# Antibody substitutions against the copper resistance protein CopC

Target, CopC from Hyphomicrobiales: MLRVFSVMVGASLLVSTALAHSSKEGTMPEDGAVLEVAPAEISILFDEAATLTRVALTHSHGDVSDETRLDAPRDATDAATLEAPDLGPGTYTVDWRALSSDGHPVNGSFSYTVTGD

Starting antibody Fv, with heavy (HC) and light (LC) chains each numbered sequentially: VH: EVQLQESGPSLVKPSQTLSLTCSVTGDSVTSEGWSWIRKFPGNKLEYMGYITINGLTYYHPSLKSRISITRDTSKNQHYLQLSSVTTEDTATYYCANKRGEYWGEGTLVTVSA VL: DIVLTQSPATLSVTPGDSVSLSCRASQSVGDKLHWYQQKSHESPRLLIKYASTLESGIPSRFSGSGSGTDFTLSINSVETEDFGMYFCQQRDGFRPTFGGGTKLEIK

Co-folded model of the target and the binder:
């Protein structure tokens, strides 16, 4: 029973890191940014052209958390800019999915915090 | 084969607008993002800005008030405009794709009275 | 801006020598560090992308290593066509920057 658990853990970690790393070269806001005011737009920079298929924004403040799907351009692009809502103070976590130009699925995540002062 | 060629004046007077053209062959100007880079005397390279596949632009903050990068899909060209030039804008100007795989030959622009 | 510091500023070598060029970033750039060669009167030429991946058509005597803040370009057995300037570039985000360059020259 113990030996089966150890073998399974190693394989899944290797696959996840390789795909996520090769597609994203940056975000605006930067991952981990602390802002006074929620930005009206967010941007994702890709190293190769990619087509966004889903963008979800999760806003967390205290114990409350809400998820919102953002509208994204459906054309292949090397940088995408999306309108983002102002949901007040809290942590905004953006999870995105895309297809790279060669058809492979890729995904990523970044977050920023709005203080609201 | 992708090829890039810069063109424009080699001499510009202070306070004028520097205008350069990058002509693209072997690829569509809308299939990649395109950068402008300049090399100052003394071998210092500066990344000036970038236009995306979708036509969005990102500029170095020090140039933001003076720079414009545009494109014309019918001519398969993209353009650099730099307003209010001074002698400190004297450099060799290059166009390149975003990943730096393809570069133009470069064009020396001298800003002098 | 992320500052890239290249050292040494100049390397004087004889063809056949092996050399290493250093690039250090003012903050981590992960593996998003690229190397270019520029010979006199030519445009820059991409050699190494993402710290260690050799660009197609570049001789195997070139190699790159490092991650985070410290990066190295190595040339095993320098050939006469290798003399010129070498620049590192980071592309971690929307504001790429270049190092000051290392001049590789014949002794």
């Amino acid at each position: 029973m113990l030996r089966v658990f150890s073998v399974m853990v190693g394989a899944s970690l290797l696959v996840s890191t390789a795909l996520a790393h090769s597609s994203k070269e940056g975000t605006m806001p930067e991952d981990g940014a602390v802002l006074e005011v929620a930005p009206a737009e967010i941007s994702i920079l890709f190293d190769e052209a990619a087509t966004l298929t889903r963008v979800a924004l999760t806003h967390s403040h205290g114990d409350v958390s809400d998820e919102t799907r953002l509208d994204a351009p459906r054309d292949a692009t090397d940088a995408a800019t999306l309108e983002a809502p102002d949901l007040g103070p809290g942590t905004y976590t953006v999870d995105w999915r895309a297809l790279s130009s060669d058809g492979h699925p890729v995904n990523g995540s970044f977050s920023y915090t709005v203080t609201g002062d | 084969e992708v090829q890039l060629q810069e063109s424009g004046p080699s001499l510009v007077k202070p306070s004028q607008t520097l205008s350069l053209t990058c002509s693209v062959t072997g690829d569509s100007v809308t299939s990649e993002g395109w950068s402008w880079i300049r090399k100052f005397p003394g071998n210092k390279l500066e990344y000036m800005g970038y236009i995306t596949i979708n036509g969005l632009t990102y500029y170095h903050p020090s140039l933001k008030s003076r720079i414009s990068i545009t494109r014309d899909t019918s001519k398969n060209q993209h353009y650099l405009q730099l307003s209010s030039v001074t002698t400190e804008d004297t450099a060799t100007y290059y166009c390149a794709n975003k990943r730096g795989e393809y570069w133009g030959e470069g064009t020396l622009v001298t800003v002098s009275a | 801006d992320i500052v890239l510091t290249q050292s040494p500023a100049t390397l004087s070598v004889t063809p056949g020598d092996s050399v290493s060029l250093s690039c250090r970033a003012s903050q981590s750039v992960g593996d998003k560090l690229h190397w270019y060669q520029q010979k006199s009167h030519e445009s820059p030429r991409l050699l190494i992308k993402y710290a260690s991946t050799l660009e197609s058509g570049i001789p195997s005597r070139f190699s790159g290593s490092g991650s985070g803040t410290d990066f190295t370009l190595s040339i095993n057995s320098v050939e006469t066509e290798d003399f010129g300037m070498y620049f590192c570039q980071q592309r971690d985000g929307f504001r790429p920057t270049f190092g000051g360059g290392t001049k590789l020259e014949i002794k």

All structures and outcomes described here come from computation, and none from experiment.

## Step 1: HC K98R

What happens when arginine replaces this CDR-H3 lysine?

Prediction: HC K98R scores above the starting design and becomes the incumbent. The lysine rests against target L45 and hydrogen-bonds to the F46 backbone. Arginine keeps these contacts, reaches the D47 backbone and adds salt bridges to target E25 and D78, although LC Y50 loses its hydrogen bond to D47. The broad guanidinium group probably suits a site with acids on either side.

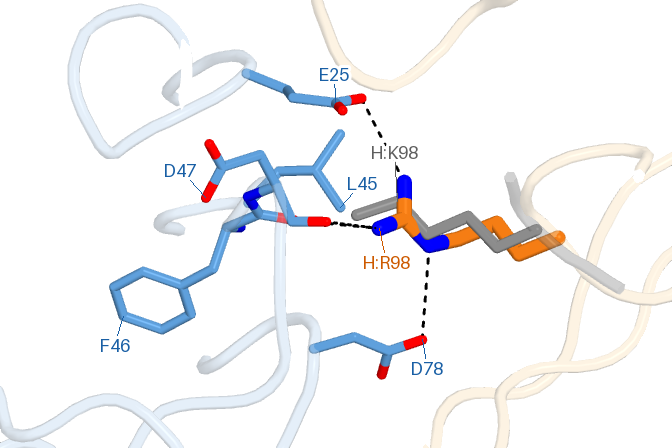
HC K98R beside target E25, L45, F46, D47 and D78, with the old side chain gray, the new one orange and target residues blue. Only one of the repeated predictions is pictured each time, with dashes for its possible hydrogen bonds; the text counts only contacts that most of the models share.

## Step 2: HC T52K

How does lysine fare in place of this CDR-H2 threonine?

Prediction: HC T52K scores far below the incumbent. The threonine only grazes target T77, D78 and A79, and with lysine the complex cannot be modelled reliably. Despite the nearby acid, there may be too little room for a long, charged side chain.

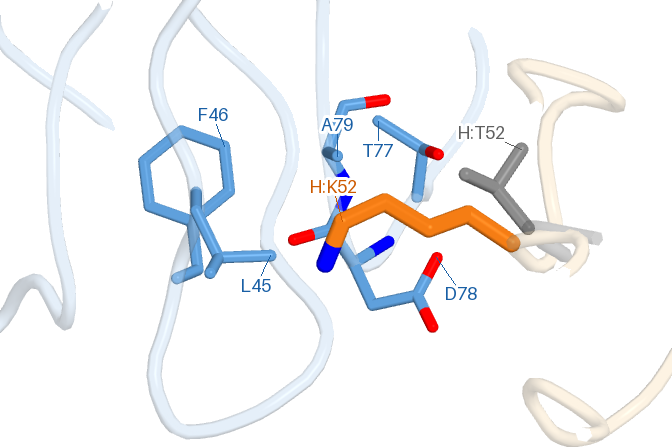
HC T52K, laid onto the incumbent's pose, near target L45, F46, T77, D78 and A79.

## Step 3: HC T52I

What does isoleucine do at the same position?

Prediction: HC T52I is expected to hurt. Isoleucine lies against target D78 and A79 more fully than threonine does, and HC R99, LC Y50 and LC R91 gain contacts with target D47. However, HC Y58 loses its hold on target A79 and T81. The extra bulk may disturb its neighbours, though the contacts alone do not settle the cause.

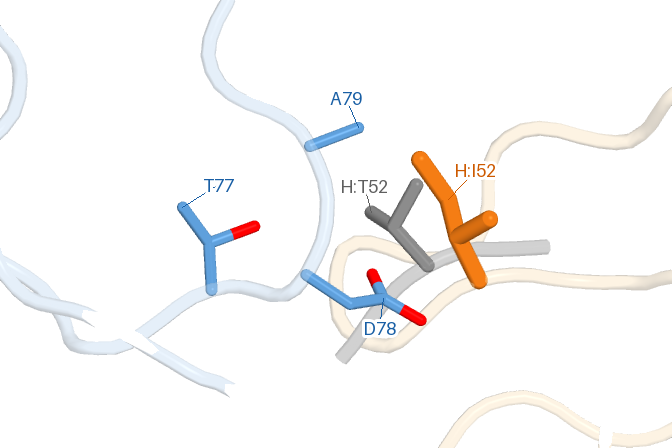
HC T52I with target T77, D78 and A79.

## Step 4: HC G33D

What follows from giving this CDR-H1 glycine an acidic side chain?

Prediction: HC G33D falls far below the incumbent. Glycine sits just within reach of target D78, while the aspartate variant has no dependable binding geometry. Charge repulsion and crowding are both plausible causes.

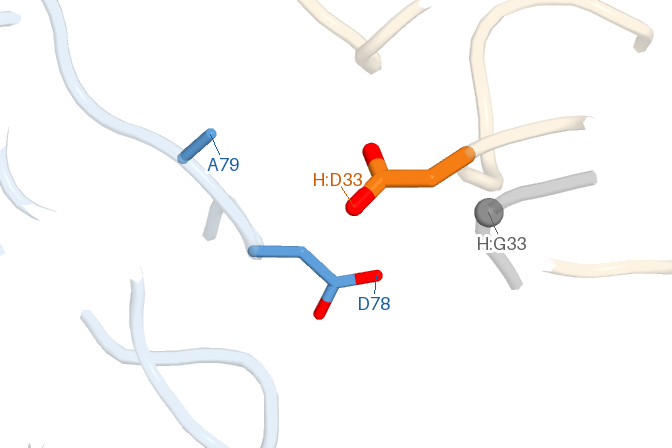
HC G33D with target D78 and A79.

## Step 5: HC Y50R

How does arginine compare with this CDR-H2 tyrosine?

Prediction: The HC Y50R variant is predicted to bind more weakly. Tyrosine lightly brushes target L45, D78 and A79. Arginine leans on L45 and HC R98 gains contact with target D47, but the new charge forms no salt bridge. An unpaired charge beside a leucine probably fits less well than an aromatic ring.

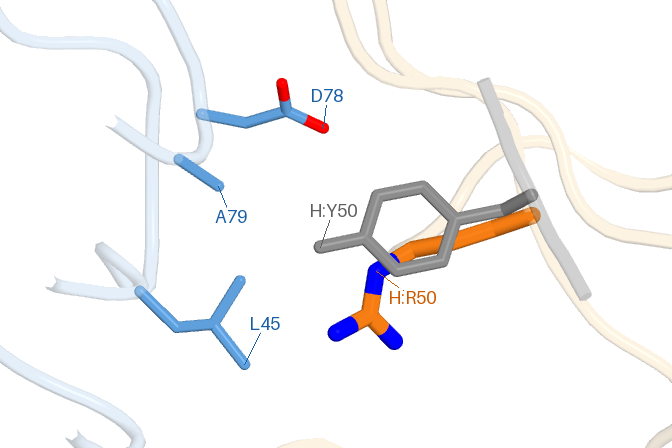
HC Y50R with target L45, D78 and A79.

## Step 6: LC F94H

What is the effect of histidine in place of this CDR-L3 phenylalanine?

Prediction: LC F94H scores far below the incumbent. Phenylalanine covers target T27, M28, S43 and L45, a patch on the strands, and no convincing complex emerges with histidine. The smaller, more polar ring is probably a poor match for the methionine and leucine.

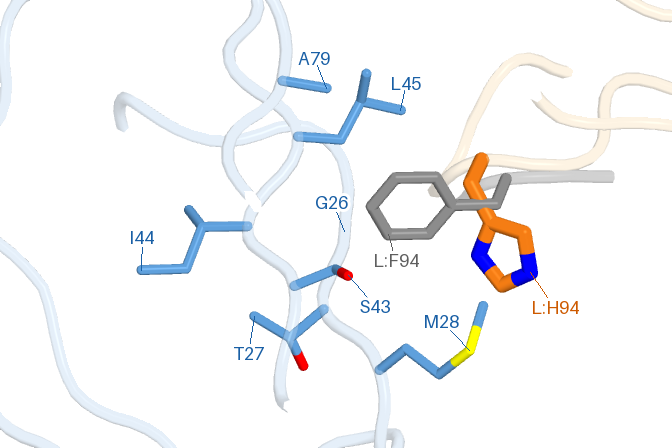
LC F94H, laid onto the incumbent's pose, near target G26, T27, M28, S43, I44 and L45.

## Step 7: LC F94Y

And how does tyrosine behave there?

Prediction: LC F94Y scores about level with the incumbent, which stays. The ring still covers target T27, M28 and L45, extends to G26, and now hydrogen-bonds to S43 and the L45 backbone. Elsewhere, HC T52 and N54 engage target A79, while HC Y58 leaves A79 and T81, and LC Y50 loses its bond to E25. Keeping the six-membered ring seems to matter more than adding hydrogen bonds.

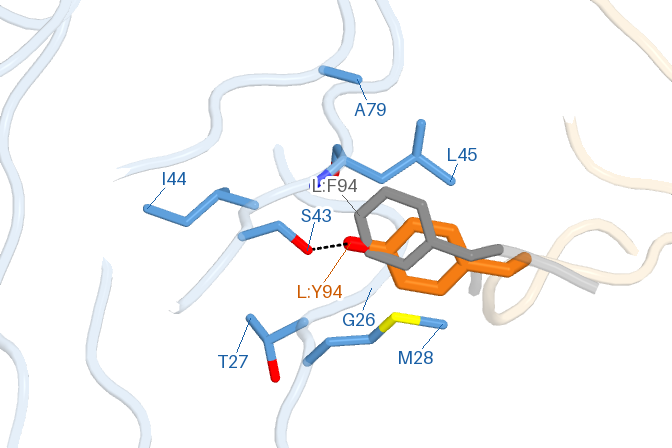
LC F94Y with target G26, T27, M28, S43 and L45.

## Step 8: LC G93L

What happens when this CDR-L3 glycine becomes leucine?

Prediction: LC G93L is expected to hurt. Glycine makes a backbone-to-backbone hydrogen bond with target E25. Leucine gives that up while pressing against G26, I44 and L45. LC Y50 also loses its bond to target E25, and LC F94 comes away from T27. The bulky side chain likely shifts the loop out of register.

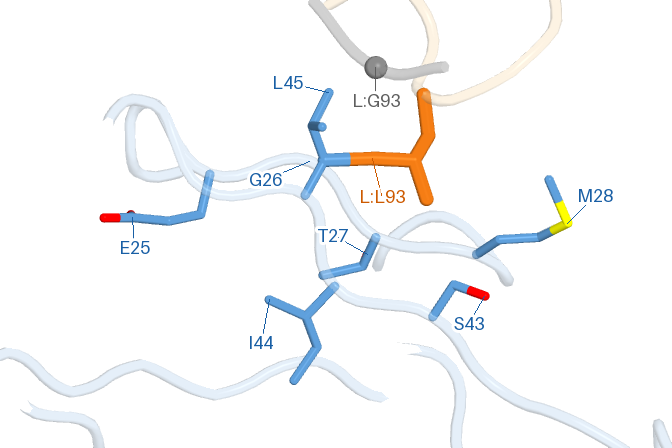
LC G93L with target E25, G26, I44 and L45.

## Step 9: LC G93S

What about serine at that position?

Prediction: The LC G93S variant is predicted to bind more tightly and takes over as the incumbent. Serine preserves glycine's backbone bond to target E25 and adds no contact of its own. Across the interface, HC T52 and N54 engage target A79, HC I53 moves from T77 to A49, and HC Y58 leaves A79 and T81. Similar shifts accompany LC F94Y without a gain, so they are an incomplete explanation. Serine may steady the loop while remaining small enough to fit.

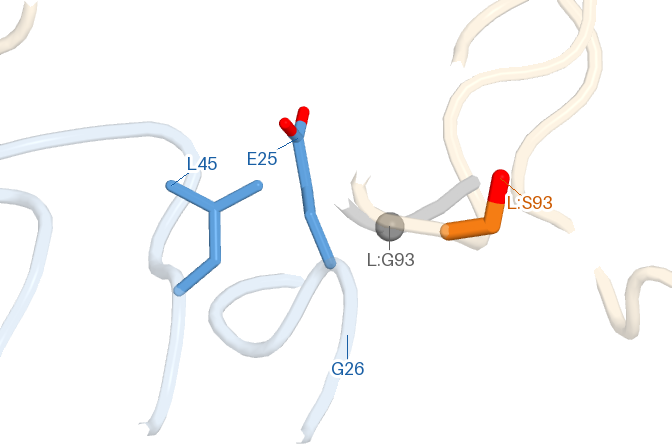
LC G93S with target E25, G26 and L45.

## Step 10: LC Y50H

How does histidine compare with this CDR-L2 tyrosine?

Prediction: LC Y50H makes little difference, and the incumbent is retained. Tyrosine lies against target D47 and hydrogen-bonds to it, whereas histidine hardly reaches it. HC I53 also loses contact with target A49. A new salt bridge from LC R91 to D47 may compensate.

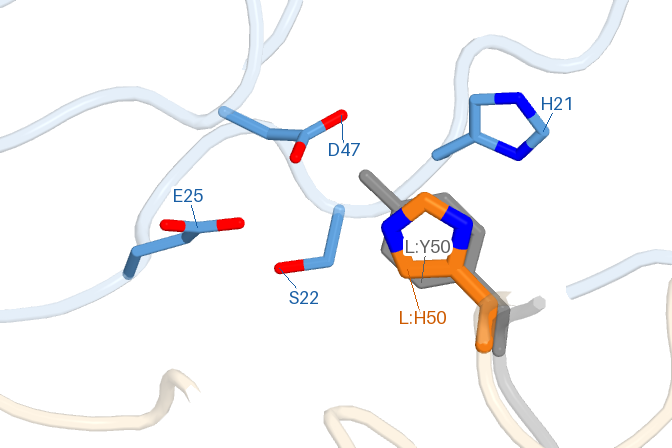
LC Y50H with target H21, S22, E25 and D47.

## Step 11: HC I53L

What comes of swapping this CDR-H2 isoleucine for its isomer?

Prediction: HC I53L scores below the incumbent. Both residues contact target D78 and bond to it through their backbone, but leucine rests on T77 instead of A49. HC Y58 regains target A79, while HC R99 no longer nestles against D47. With hydrophobicity nearly unchanged, branching is the likely difference.

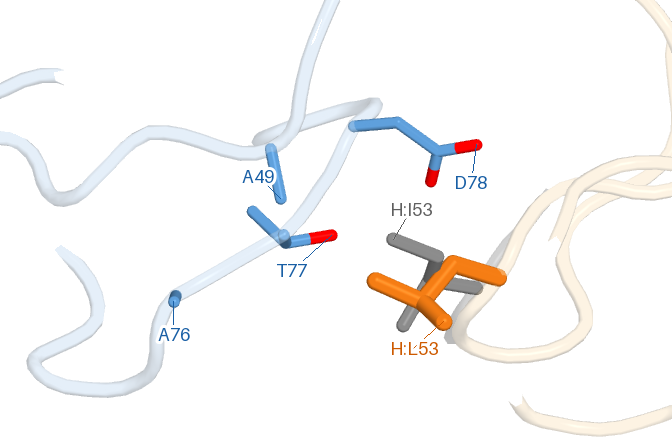
HC I53L with target A49, T77 and D78.

## Step 12: LC K32E

What does reversing this CDR-L1 charge do?

Prediction: LC K32E is expected to hurt badly. Lysine lies against target S22, and the glutamate variant cannot be placed on the target with any certainty. Target E25 and D47 are nearby, so repulsion is a reasonable inference even though the lysine has no salt bridge to lose.

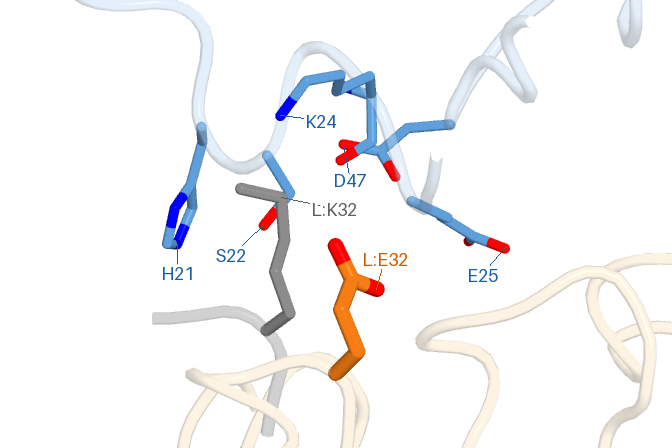
LC K32E with target S22, K24, E25 and D47.

## Step 13: HC T52V

How does valine fare in place of the CDR-H2 threonine?

Prediction: HC T52V scores above the incumbent and replaces it. Threonine by now contacts target A79; valine keeps that contact and adds D78, with no other changes. It has nearly threonine's shape, with a methyl for the hydroxyl. Given the results for lysine and isoleucine, albeit on an earlier incumbent, the site appears to favor a nonpolar group that adds little bulk.

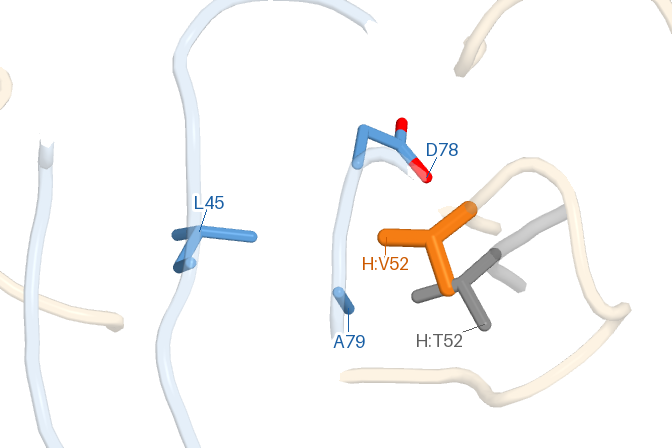
HC T52V with target L45, D78 and A79.

## Step 14: HC Y58R

What happens when arginine replaces this CDR-H2 tyrosine?

Prediction: HC Y58R lands far below the incumbent. The tyrosine rests on target M28, and with arginine the binding arrangement becomes uncertain. A flexible, charged side chain probably cannot stand in for a ring against methionine.

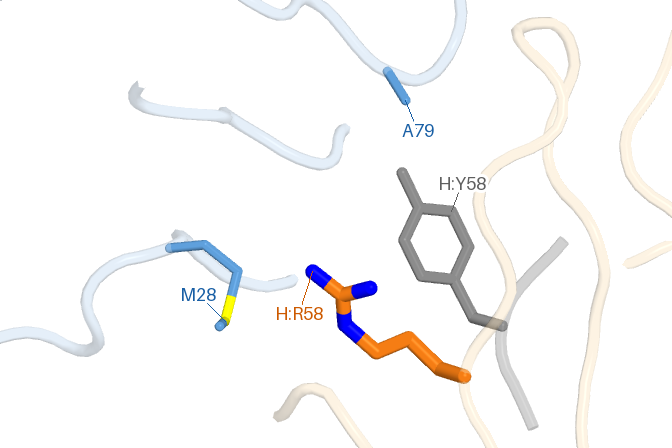
HC Y58R with target M28 and A79.

## Step 15: LC D92G

What is the effect of removing this CDR-L3 aspartate's side chain?

Prediction: The LC D92G variant is predicted to bind more weakly. Aspartate only skims target K24 and E25, and glycine does likewise, also brushing G26. The larger change is indirect: HC R98 and LC R91 trade their salt bridges with target E25 for ones with D47, while LC K32 pairs with E25. The aspartate may help organize the loop and the basic residues around it.

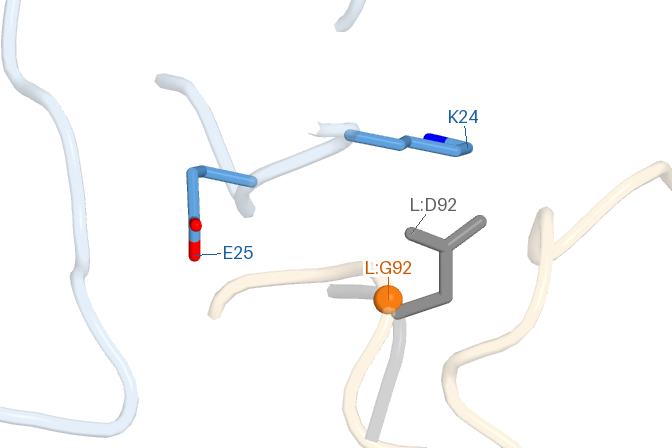
LC D92G with target K24 and E25.

## What CopC wants from a binder

The best design combines HC K98R, LC G93S and HC T52V. It scores far above the start, and its interface is modelled with confidence.

Its sequence: VH: EVQLQESGPSLVKPSQTLSLTCSVTGDSVTSEGWSWIRKFPGNKLEYMGYIVINGLTYYHPSLKSRISITRDTSKNQHYLQLSSVTTEDTATYYCANRRGEYWGEGTLVTVSA VL: DIVLTQSPATLSVTPGDSVSLSCRASQSVGDKLHWYQQKSHESPRLLIKYASTLESGIPSRFSGSGSGTDFTLSINSVETEDFGMYFCQQRDSFRPTFGGGTKLEIK

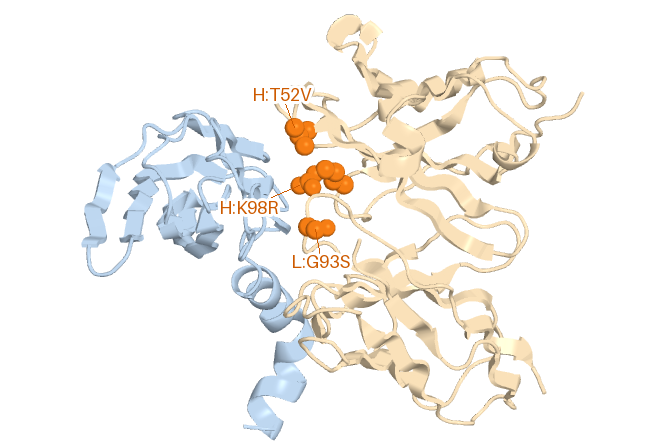
The whole final complex, with the target pale blue, the binder pale orange and side chains that differ from the start as orange spheres.

The predictions favor positive charge facing the target's acids. Arginine at HC 98 spans target E25 and D78, supported by LC R91 at E25 and HC R99 at D47 and E48. They also favor six-membered aromatic rings over target M28 and L45: phenylalanine or tyrosine at LC 94, and tyrosine at HC 50 and HC 58. LC 50 is more forgiving, accepting histidine as well as tyrosine.

Elsewhere, size and shape appear decisive. Valine at HC 52 and isoleucine at HC 53 suit the surface around target A49, D78 and A79, while serine at LC 93 preserves the backbone bond to E25.

The predictions argue against acids at HC 33 or LC 32, arginine at HC 50 or HC 58, histidine at LC 94, leucine at HC 53, and bulkier side chains at HC 52 or LC 93. They also favor keeping LC D92, even though it hardly meets the target.